# Mutating a nanobody against a Bacillaceae Nudix hydrolase domain-containing protein

Target sequence: MAFYKLLGLSDTNIDRQIKIREAVRAIIIQDDLILLLQTITGGYKFPGGGVEEGETCTEALIREVAEETGYTSCRVKEKAGEVVERRIDEYDDRFIFQMNSHFYICELNDFALAAQQLDTYEAELGFIPKWVAIDEAIEENKKAIGKIKNHTWLKRENFVLEELKVMLINH

Starting nanobody, numbered sequentially rather than by an antibody scheme: EVQLQASGGGLVQAGGSLRLSCAASRSITYADVAGWYRQAPGKQRELVASITDDDYTRYPDSVKGRFAISRDNAENTVYLQMNSLKPEDTAVYYCNTHSEDGRSFWGQGTQVTVSS

In silico complex, binder last:
């Protein structure tokens, strides 16, 4: 695995039961542009989401890429890294909430497009798929961090985007 | 557990107004977005308003200019002001919140009935 990051509470601060959510996120780079979803708040998010019951990580990635971006030909390659977010659950402070985000290198076999099938959250935030330069996405995410109170996911995304810059330079 | 409580529904004549409230049992300020939905009998649930944590609002054309969503972080409450009500606005209204981490919460519905 190329990268790992823990955001929030360290292992030495575990004093509650932990609720875990597993998520998968796709890294799709073509011609020096990365495929991301821009929200109406301006921030860029990797395509992805939670792994559903009975789904493999590969199945979840293919489904999420198709639903959020409309690209139906995604092929999952190697795992690039993982980001863990851990915090006292803001909705129930008897628990710690932990989200494990698994990042995979993916490729599109072609550019066939279907209509987006956004869930409630994605539709409310107005997800628009965009091919964007990594530096541009990082800068837009920095701006969004200054505006949005609940911005931990933007820090997650920017960590990964910075790691991808290093990874691409060295290879 | 987070509980959302929608209230303020009722019977109103066409052209009238109602204000719906959605009170949370725990903090709602940590949600990335909050929304109001409605569902009429035999129809799919549809979004009528949403508000982001930086106060960006969205409305479908069917209610734009007539409905206004707002929130009060101190009271952990989201509001829907509904003006110029039409019989077509008759539905059960539901509030929700969503977070980027995949968590969402839905309130019990409140009936709005608009008489012609």
């Amino acid at each position: 695995m190329a990268f790992y990051k823990l955001l929030g509470l360290s292992d030495t601060n575990i004093d509650r039961q932990i609720k875990i959510r597993e998520a998968v996120r796709a890294i799709i780079i073509q011609d020096d542009l990365i495929l991301l979803l821009q929200t109406i708040t301006g921030g860029y998010k990797f395509p992805g989401g939670g792994v559903e019951e009975g789904e493999t990580c590969t199945e979840a990635l293919i489904r999420e890429v198709a639903e959020e971006t409309g690209y139906t030909s995604c092929r999952v390659k190697e795992k690039a890294g993982e980001v863990v977010e851990r915090r006292i659950d803001e909705y129930d402070d008897r628990f710690i909430f932990q989200m494990n985000s698994h990042f995979y290198i993916c490729e599109l076999n072609d550019f066939a497009l279907a209509a987006q099938q956004l869930d409630t959250y994605e539709a409310e935030l107005g997800f628009i798929p965009k091919w964007v330069a990594i530096d541009e996405a990082i800068e837009e995410n920095k701006k969004a961090i200054g505006k949005i109170k609940n911005h931990t996911w933007l820090k997650r995304e920017n960590f990964v985007l910075e790691e991808l810059k290093v990874m691409l330079i060295n290879h | 557990e987070v509980q959302l409580q929608a209230s303020g529904g009722g019977l109103v004549q066409a052209g009238g107004s109602l204000r719906l409230s959605c009170a949370a049992s725990r903090s709602i300020t940590y949600a990335d977005v909050a929304g109001w939905y409605r569902q009429a009998p035999g129809k799919q649930r549809e979004l009528v308003a949403s508000i982001t944590d930086d106060d960006y609002t969205r409305y479908p054309d069917s209610v734009k200019g007539r409905f206004a969503i707002s929130r009060d972080n101190a009271e952990n409450t989201v509001y829907l002001q509904m003006n110029s009500l039409k019989p077509e606005d008759t539905a059960v209204y539901y509030c929700n919140t969503h977070s980027e981490d995949g968590r969402s919460f839905w309130g019990q519905g409140t009936q709005v009935t608009v008489s012609s």

All structures and binding outcomes here are computed predictions, not measurements.

## D53→Y + G102→F

The starting nanobody is the first working design. Its D53, in CDR2, hydrogen bonds to target N150, while G102, in CDR3, only grazes target R21. Relative to the working design, D53→Y + G102→F is predicted to strongly disfavor complex formation, and is dropped.

Y53 packs on target I148 and K149 but makes no bond to N150, and F102 lies against target R21, A23, G49 and M99. The added packing may not repay the lost hydrogen bonds, though either mutation could be responsible.

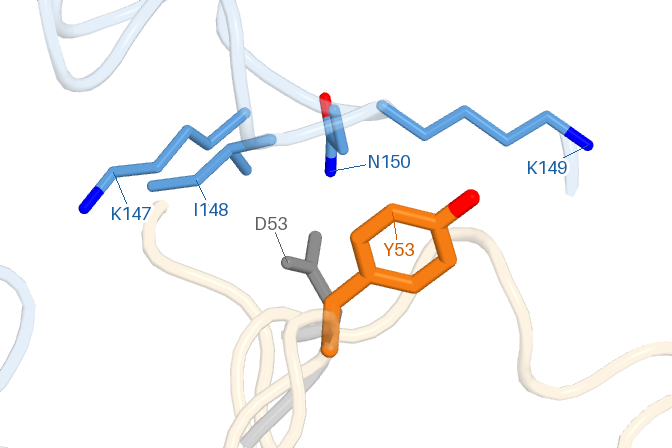
D53→Y, with the old side chain in gray, the new one in orange, and target K147, I148, K149 and N150 in blue. The close-ups each come from a single predicted structure, whose polar contacts are dashed; the text follows the consensus of the predictions, so the two can differ.

## Y30→F + R103→Q

Y30, in CDR1, rests on target E90. R103, in CDR3, forms salt bridges with target D89 and E90 and packs on Y91 and F97. Following Y30→F + R103→Q, the target is expected to be bound far worse, so the working design stays.

The mutant cannot be placed reliably on the target. Losing the positive charge beside two carboxylates is a plausible cause, but the removal of Y30's hydroxyl is not tested separately.

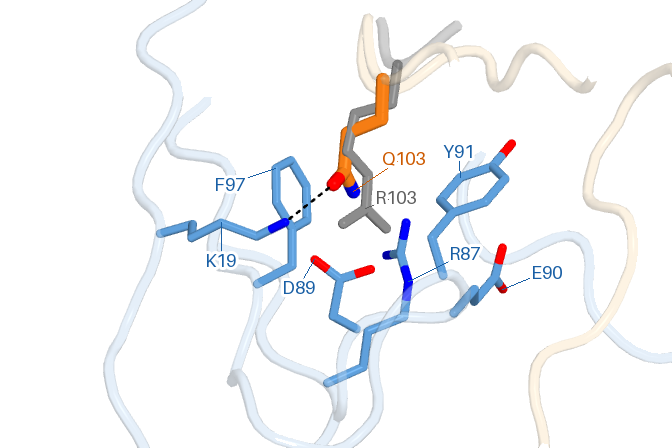
R103→Q with target K19, R87, D89, E90, Y91 and F97.

## T29→S + H98→Y

T29, in CDR1, bonds through its backbone to target N150, and H98, in CDR3, packs on target T120 and Y121. The modelled effect of T29→S + H98→Y is reduced target engagement, and the pair is discarded.

Both new residues keep those contacts, but binder N96 loses its hydrogen bond to target E124. The larger ring at 98 may disturb its neighbors, although the two mutations cannot be separated.

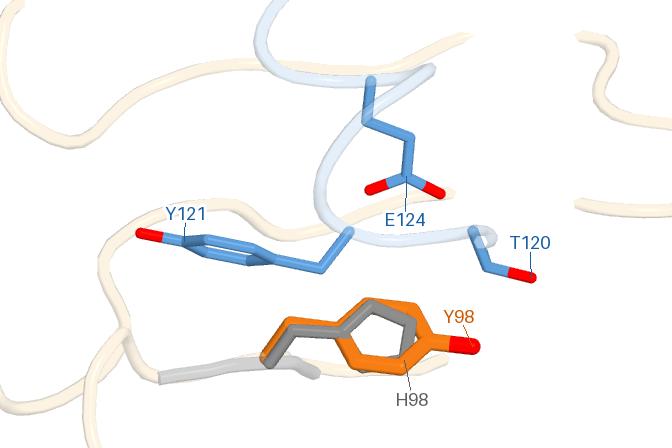
H98→Y with target T120, Y121 and E124.

## R103→W

This mutant changes only R103, the partner of target D89, E90, Y91 and F97. If you make R103→W, predicted binding goes down, so arginine stays.

Tryptophan keeps the packing on Y91 but loses F97 and the salt bridges. An aromatic surface apparently cannot replace a long, positive side chain beside this acidic loop.

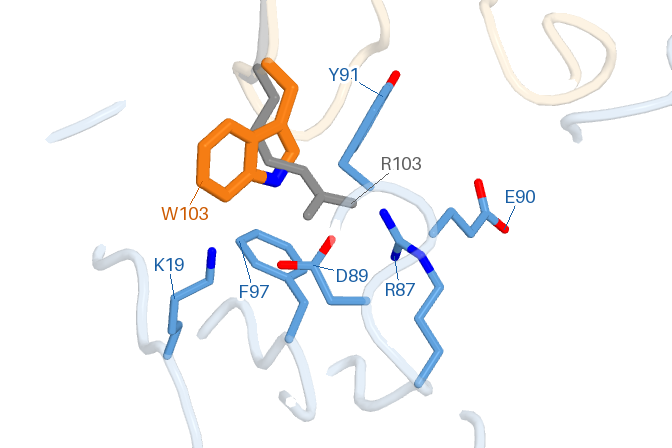
R103→W with target K19, R87, D89, E90, Y91 and F97.

## V33→I + H98→Y

V33, in CDR1, packs on target Y121 and E124, close to where H98 meets T120 and Y121. Relative to the working design, V33→I + H98→Y seems in the model to disfavor complex formation, and is not kept.

I33 also reaches target L125, but binder Y37 and S50 stop packing on E124, and T29 loses its bond to target N150. Two larger side chains may crowd this target helix. H98→Y has now appeared in two poorer mutants, though never alone.

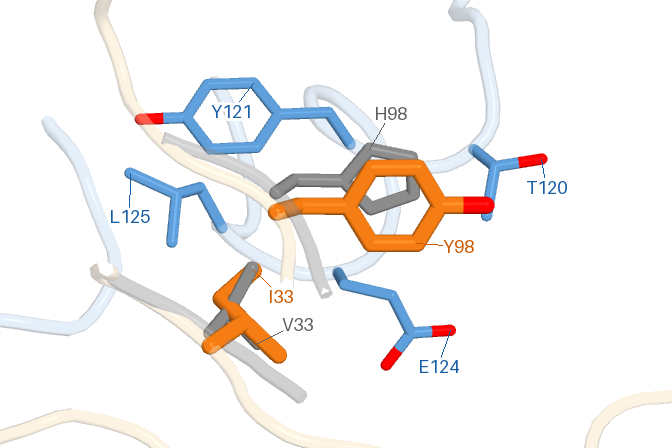
V33→I + H98→Y with target T120, Y121, E124 and L125.

## R58→N + D101→F

R58, in CDR2, packs on target I40 and bonds to the backbone of A123 and E124. D101, in CDR3, forms a salt bridge with target R87 and a backbone bond to R21, but also lies near acidic E90 and against nonpolar F97 and M99. Following R58→N + D101→F, the target is predicted to be bound better, and this mutant becomes the working design.

N58 keeps only the I40 contact, while F101 packs on target E85, F97 and M99. A phenyl ring probably suits that largely nonpolar patch better than a carboxylate, which is costly to strip of water. Still, neither mutation can claim the gain alone.

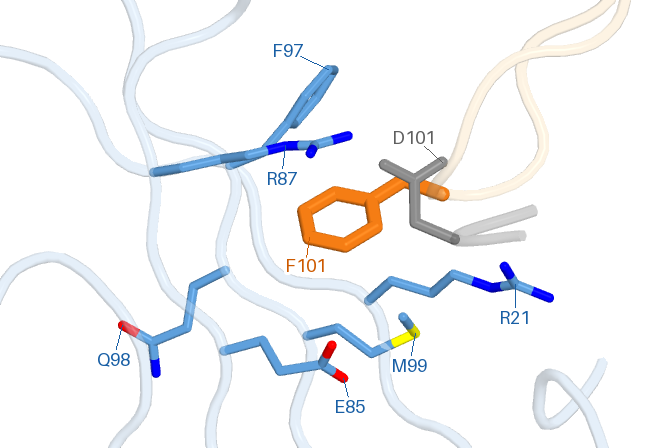
D101→F with target R21, E85, R87, F97, Q98 and M99.

## D54→G

D54, in CDR2, packs on target I148. The computed effect of D54→G is improved target engagement, and the mutation is carried forward.

Glycine itself makes little contact, but nearby binder Y56 now packs on target K147 and I148. Removing a charge from beside a hydrophobic residue, and freeing the backbone, may let the loop settle closer.

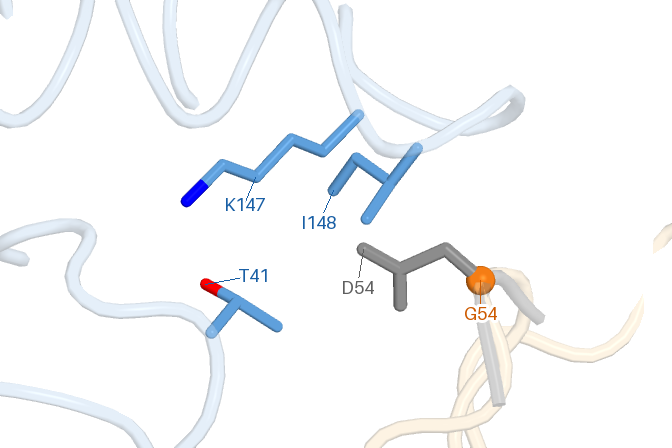
D54→G with target T41, K147 and I148.

## F101→Y

In the working design, F101 lies against target R87, F97 and M99. If you make F101→Y, predicted binding stays about level, and phenylalanine is retained.

Tyrosine keeps that packing and adds a hydrogen bond to target E85. The bond may only repay the cost of taking the hydroxyl out of water, which suggests that the ring is the useful part.

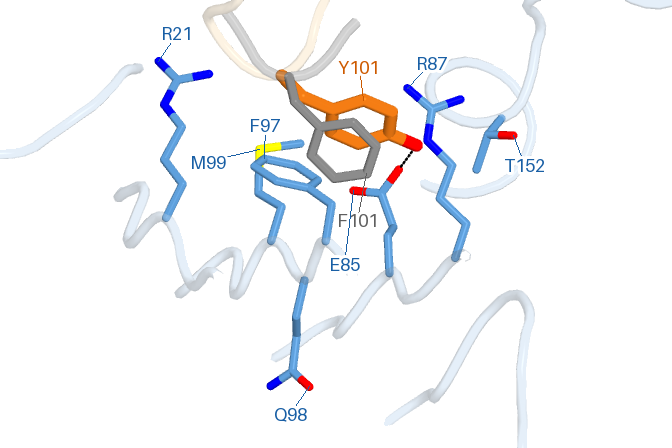
F101→Y with target R21, E85, R87, F97, Q98, M99 and T152.

## N58→M + S99→Y

N58 packs on target I40, and S99, in CDR3, only brushes target E90. Relative to the working design, N58→M + S99→Y is predicted to leave complex formation largely unaffected, and is not adopted.

M58 extends to target E124 and G126, and Y99 packs on target Y91. Meanwhile, binder T29 and D53 lose bonds to target N150 as D32 gains one, so gains and losses may cancel.

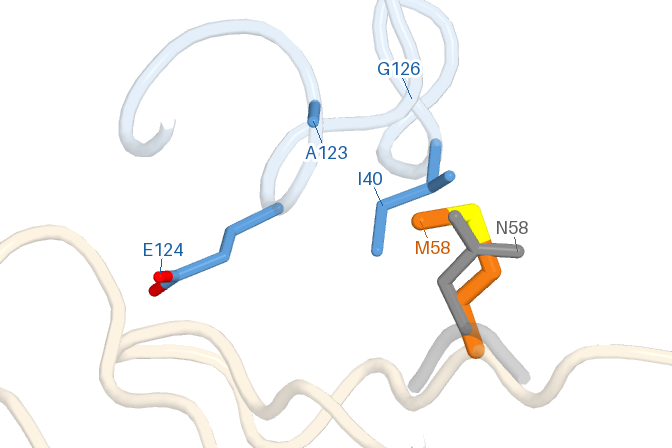
N58→M with target I40, A123, E124 and G126.

## V33→I + S50→Y

V33 now packs on target Y121, E124 and L125. S50, in CDR2, sits against E124 and bonds to its backbone. Following V33→I + S50→Y, the target is expected to be bound far worse, and the pair is rejected.

No dependable model of the complex emerges. There may be too little room beside E124, especially for a tyrosine in place of serine, but that remains a guess.

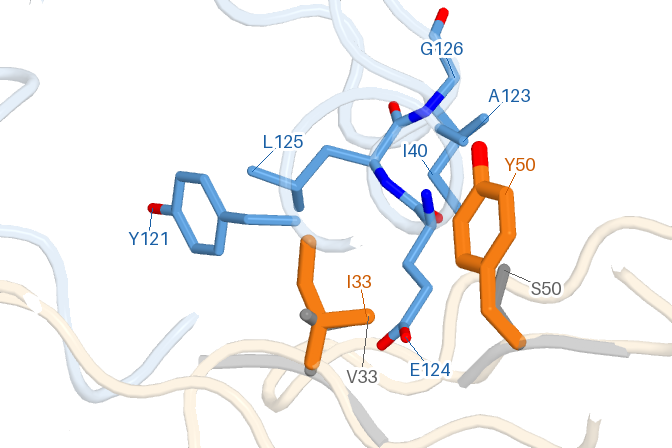
V33→I + S50→Y, laid onto the working design's pose, with target I40, Y121, A123, E124, L125 and G126.

## T29→Q

T29 reaches target N150 through its backbone. With T29→Q, modelled target engagement is comparable to that of the working design, which stays as it is.

Glutamine makes the same backbone bond, as serine did, so the side chain here probably matters little.

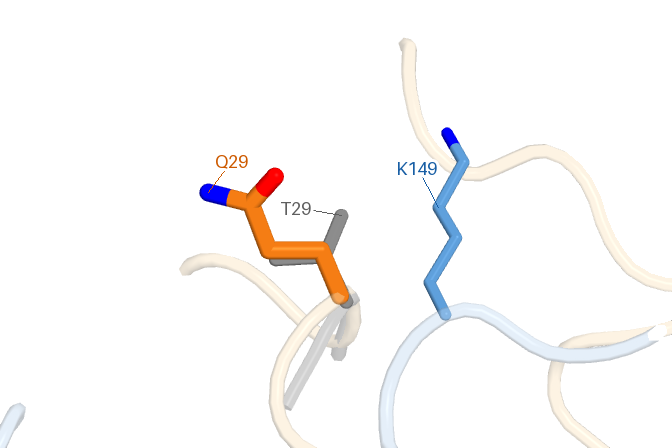
T29→Q with target K149.

## A34→S + N58→Q

A34, in CDR1, scarcely reaches target E124, and N58 rests on target I40. If you make A34→S + N58→Q, predicted binding hardly moves, and neither mutation is kept.

S34 remains peripheral. Q58 restores the bonds that arginine made to the backbone of target A123 and E124, while binder D53 loses a bond to target N150. The restored bonds may be worth little, or may be offset by that loss.

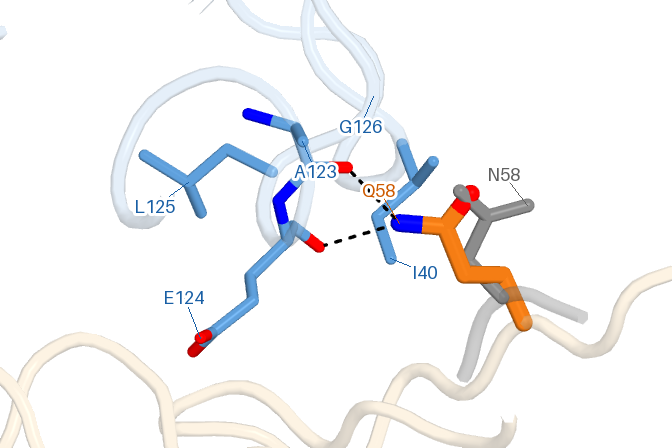
N58→Q with target I40, A123, E124, L125 and G126.

## D32→L + S99→D

D32, in CDR1, packs on and hydrogen bonds to target Y121, while S99 lies at the fringe of target E90. Relative to the working design, D32→L + S99→D is predicted to favor complex formation, and both mutations are carried forward.

L32 nestles among target Y121, L125, N150 and W153, and D99 packs on target Y91. Binder E100 also gains backbone-mediated bonds to target Y121 and T152. Leucine plausibly suits this mostly hydrophobic hollow better than aspartate, although its share of the gain is not isolated.

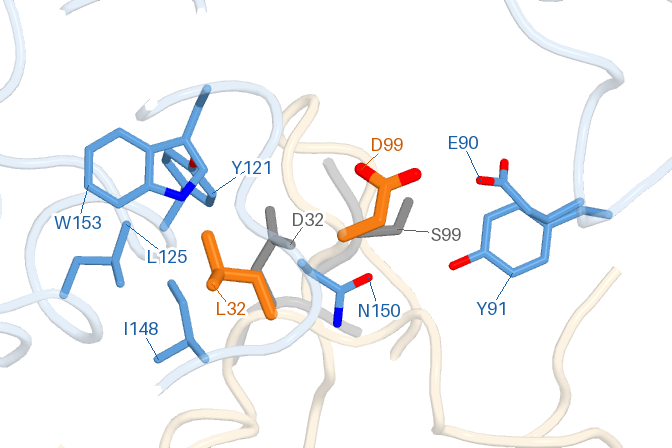
D32→L + S99→D with target E90, Y91, Y121, L125, I148, N150 and W153.

## H98→Q + E100→D

H98 now packs on and hydrogen bonds to target T120 and Y121. E100, in CDR3, forms a salt bridge with target R87 and bonds to Y121, T152 and W153. Following H98→Q + E100→D, the target is predicted to be bound far worse, so both original residues stay.

Q98 keeps the packing without the hydrogen bonds, and D100 does no more than graze target M99. Aspartate has the same charge as glutamate but is probably too short to reach its partners. The changes at 98 may add to the loss.

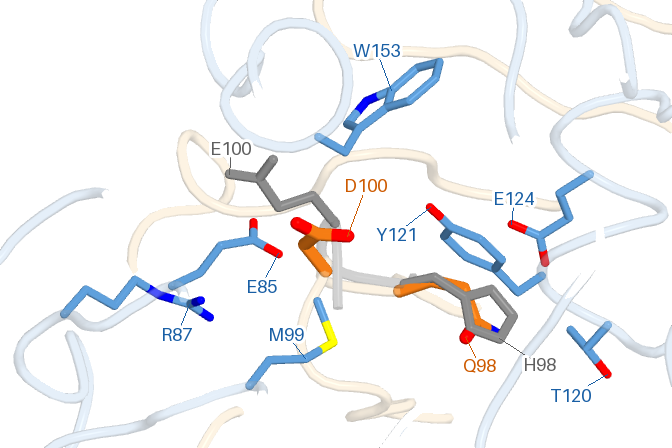
H98→Q + E100→D with target E85, R87, M99, T120, Y121, E124 and W153.

## Y30→L

Y30 still packs on target E90. The computed effect of Y30→L on target engagement is negligible, and tyrosine is retained.

Leucine packs on both E90 and Y91 of the target, suggesting that this position needs neither a ring nor a hydroxyl.

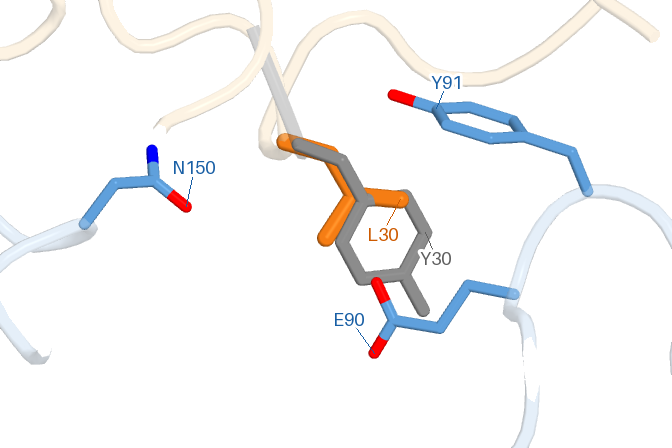
Y30→L with target E90, Y91 and N150.

## The final design

The best design carries D32→L + D54→G + R58→N + S99→D + D101→F. It is predicted to bind far better than the starting nanobody, and its interface is modelled with confidence.

Final sequence: EVQLQASGGGLVQAGGSLRLSCAASRSITYALVAGWYRQAPGKQRELVASITDGDYTNYPDSVKGRFAISRDNAENTVYLQMNSLKPEDTAVYYCNTHDEFGRSFWGQGTQVTVSS

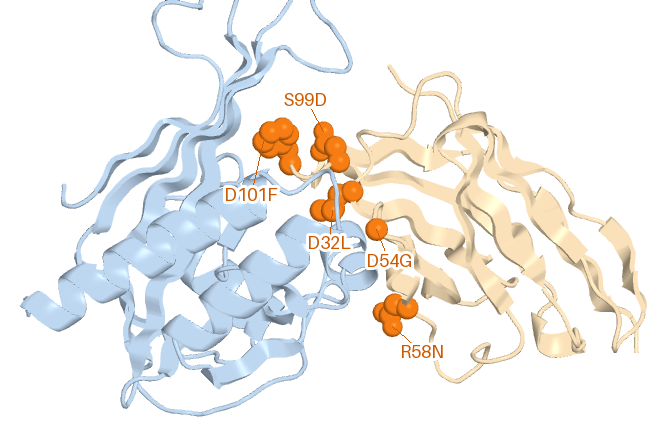
The whole final complex, with the target in pale blue, the binder in pale orange and the side chains that differ from the start as orange spheres.

## What this target wants from a binder

The predictions favor nonpolar side chains at two patches: leucine at binder position 32, among target Y121, L125 and W153, and phenylalanine or tyrosine at 101, against target F97 and M99. Both L32 and F101 arrived with a second mutation, so their individual value is inferred. Glycine at 54, tested alone, is favored over aspartate beside target I148.

They also favor keeping the binder's polar anchors: positively charged R103 at target D89 and E90, the long E100 reaching target R87, T152 and W153, H98 at target T120 and Y121, and D53 at target N150. Only R103 among these was changed on its own. Binder Y37, S50 and N96 hydrogen bond to target E124, and pairs of mutations that add bulk near that helix, at 33, 50 or 98, fare poorly in the models and are best avoided.

Binder positions 29, 30 and 58 appear more tolerant, and extra contacts at 30 and 58 bring no clear predicted gain. Overall, the predictions favor replacing charges that sit against hydrophobic surface while preserving the reach and charge of well-paired polar residues.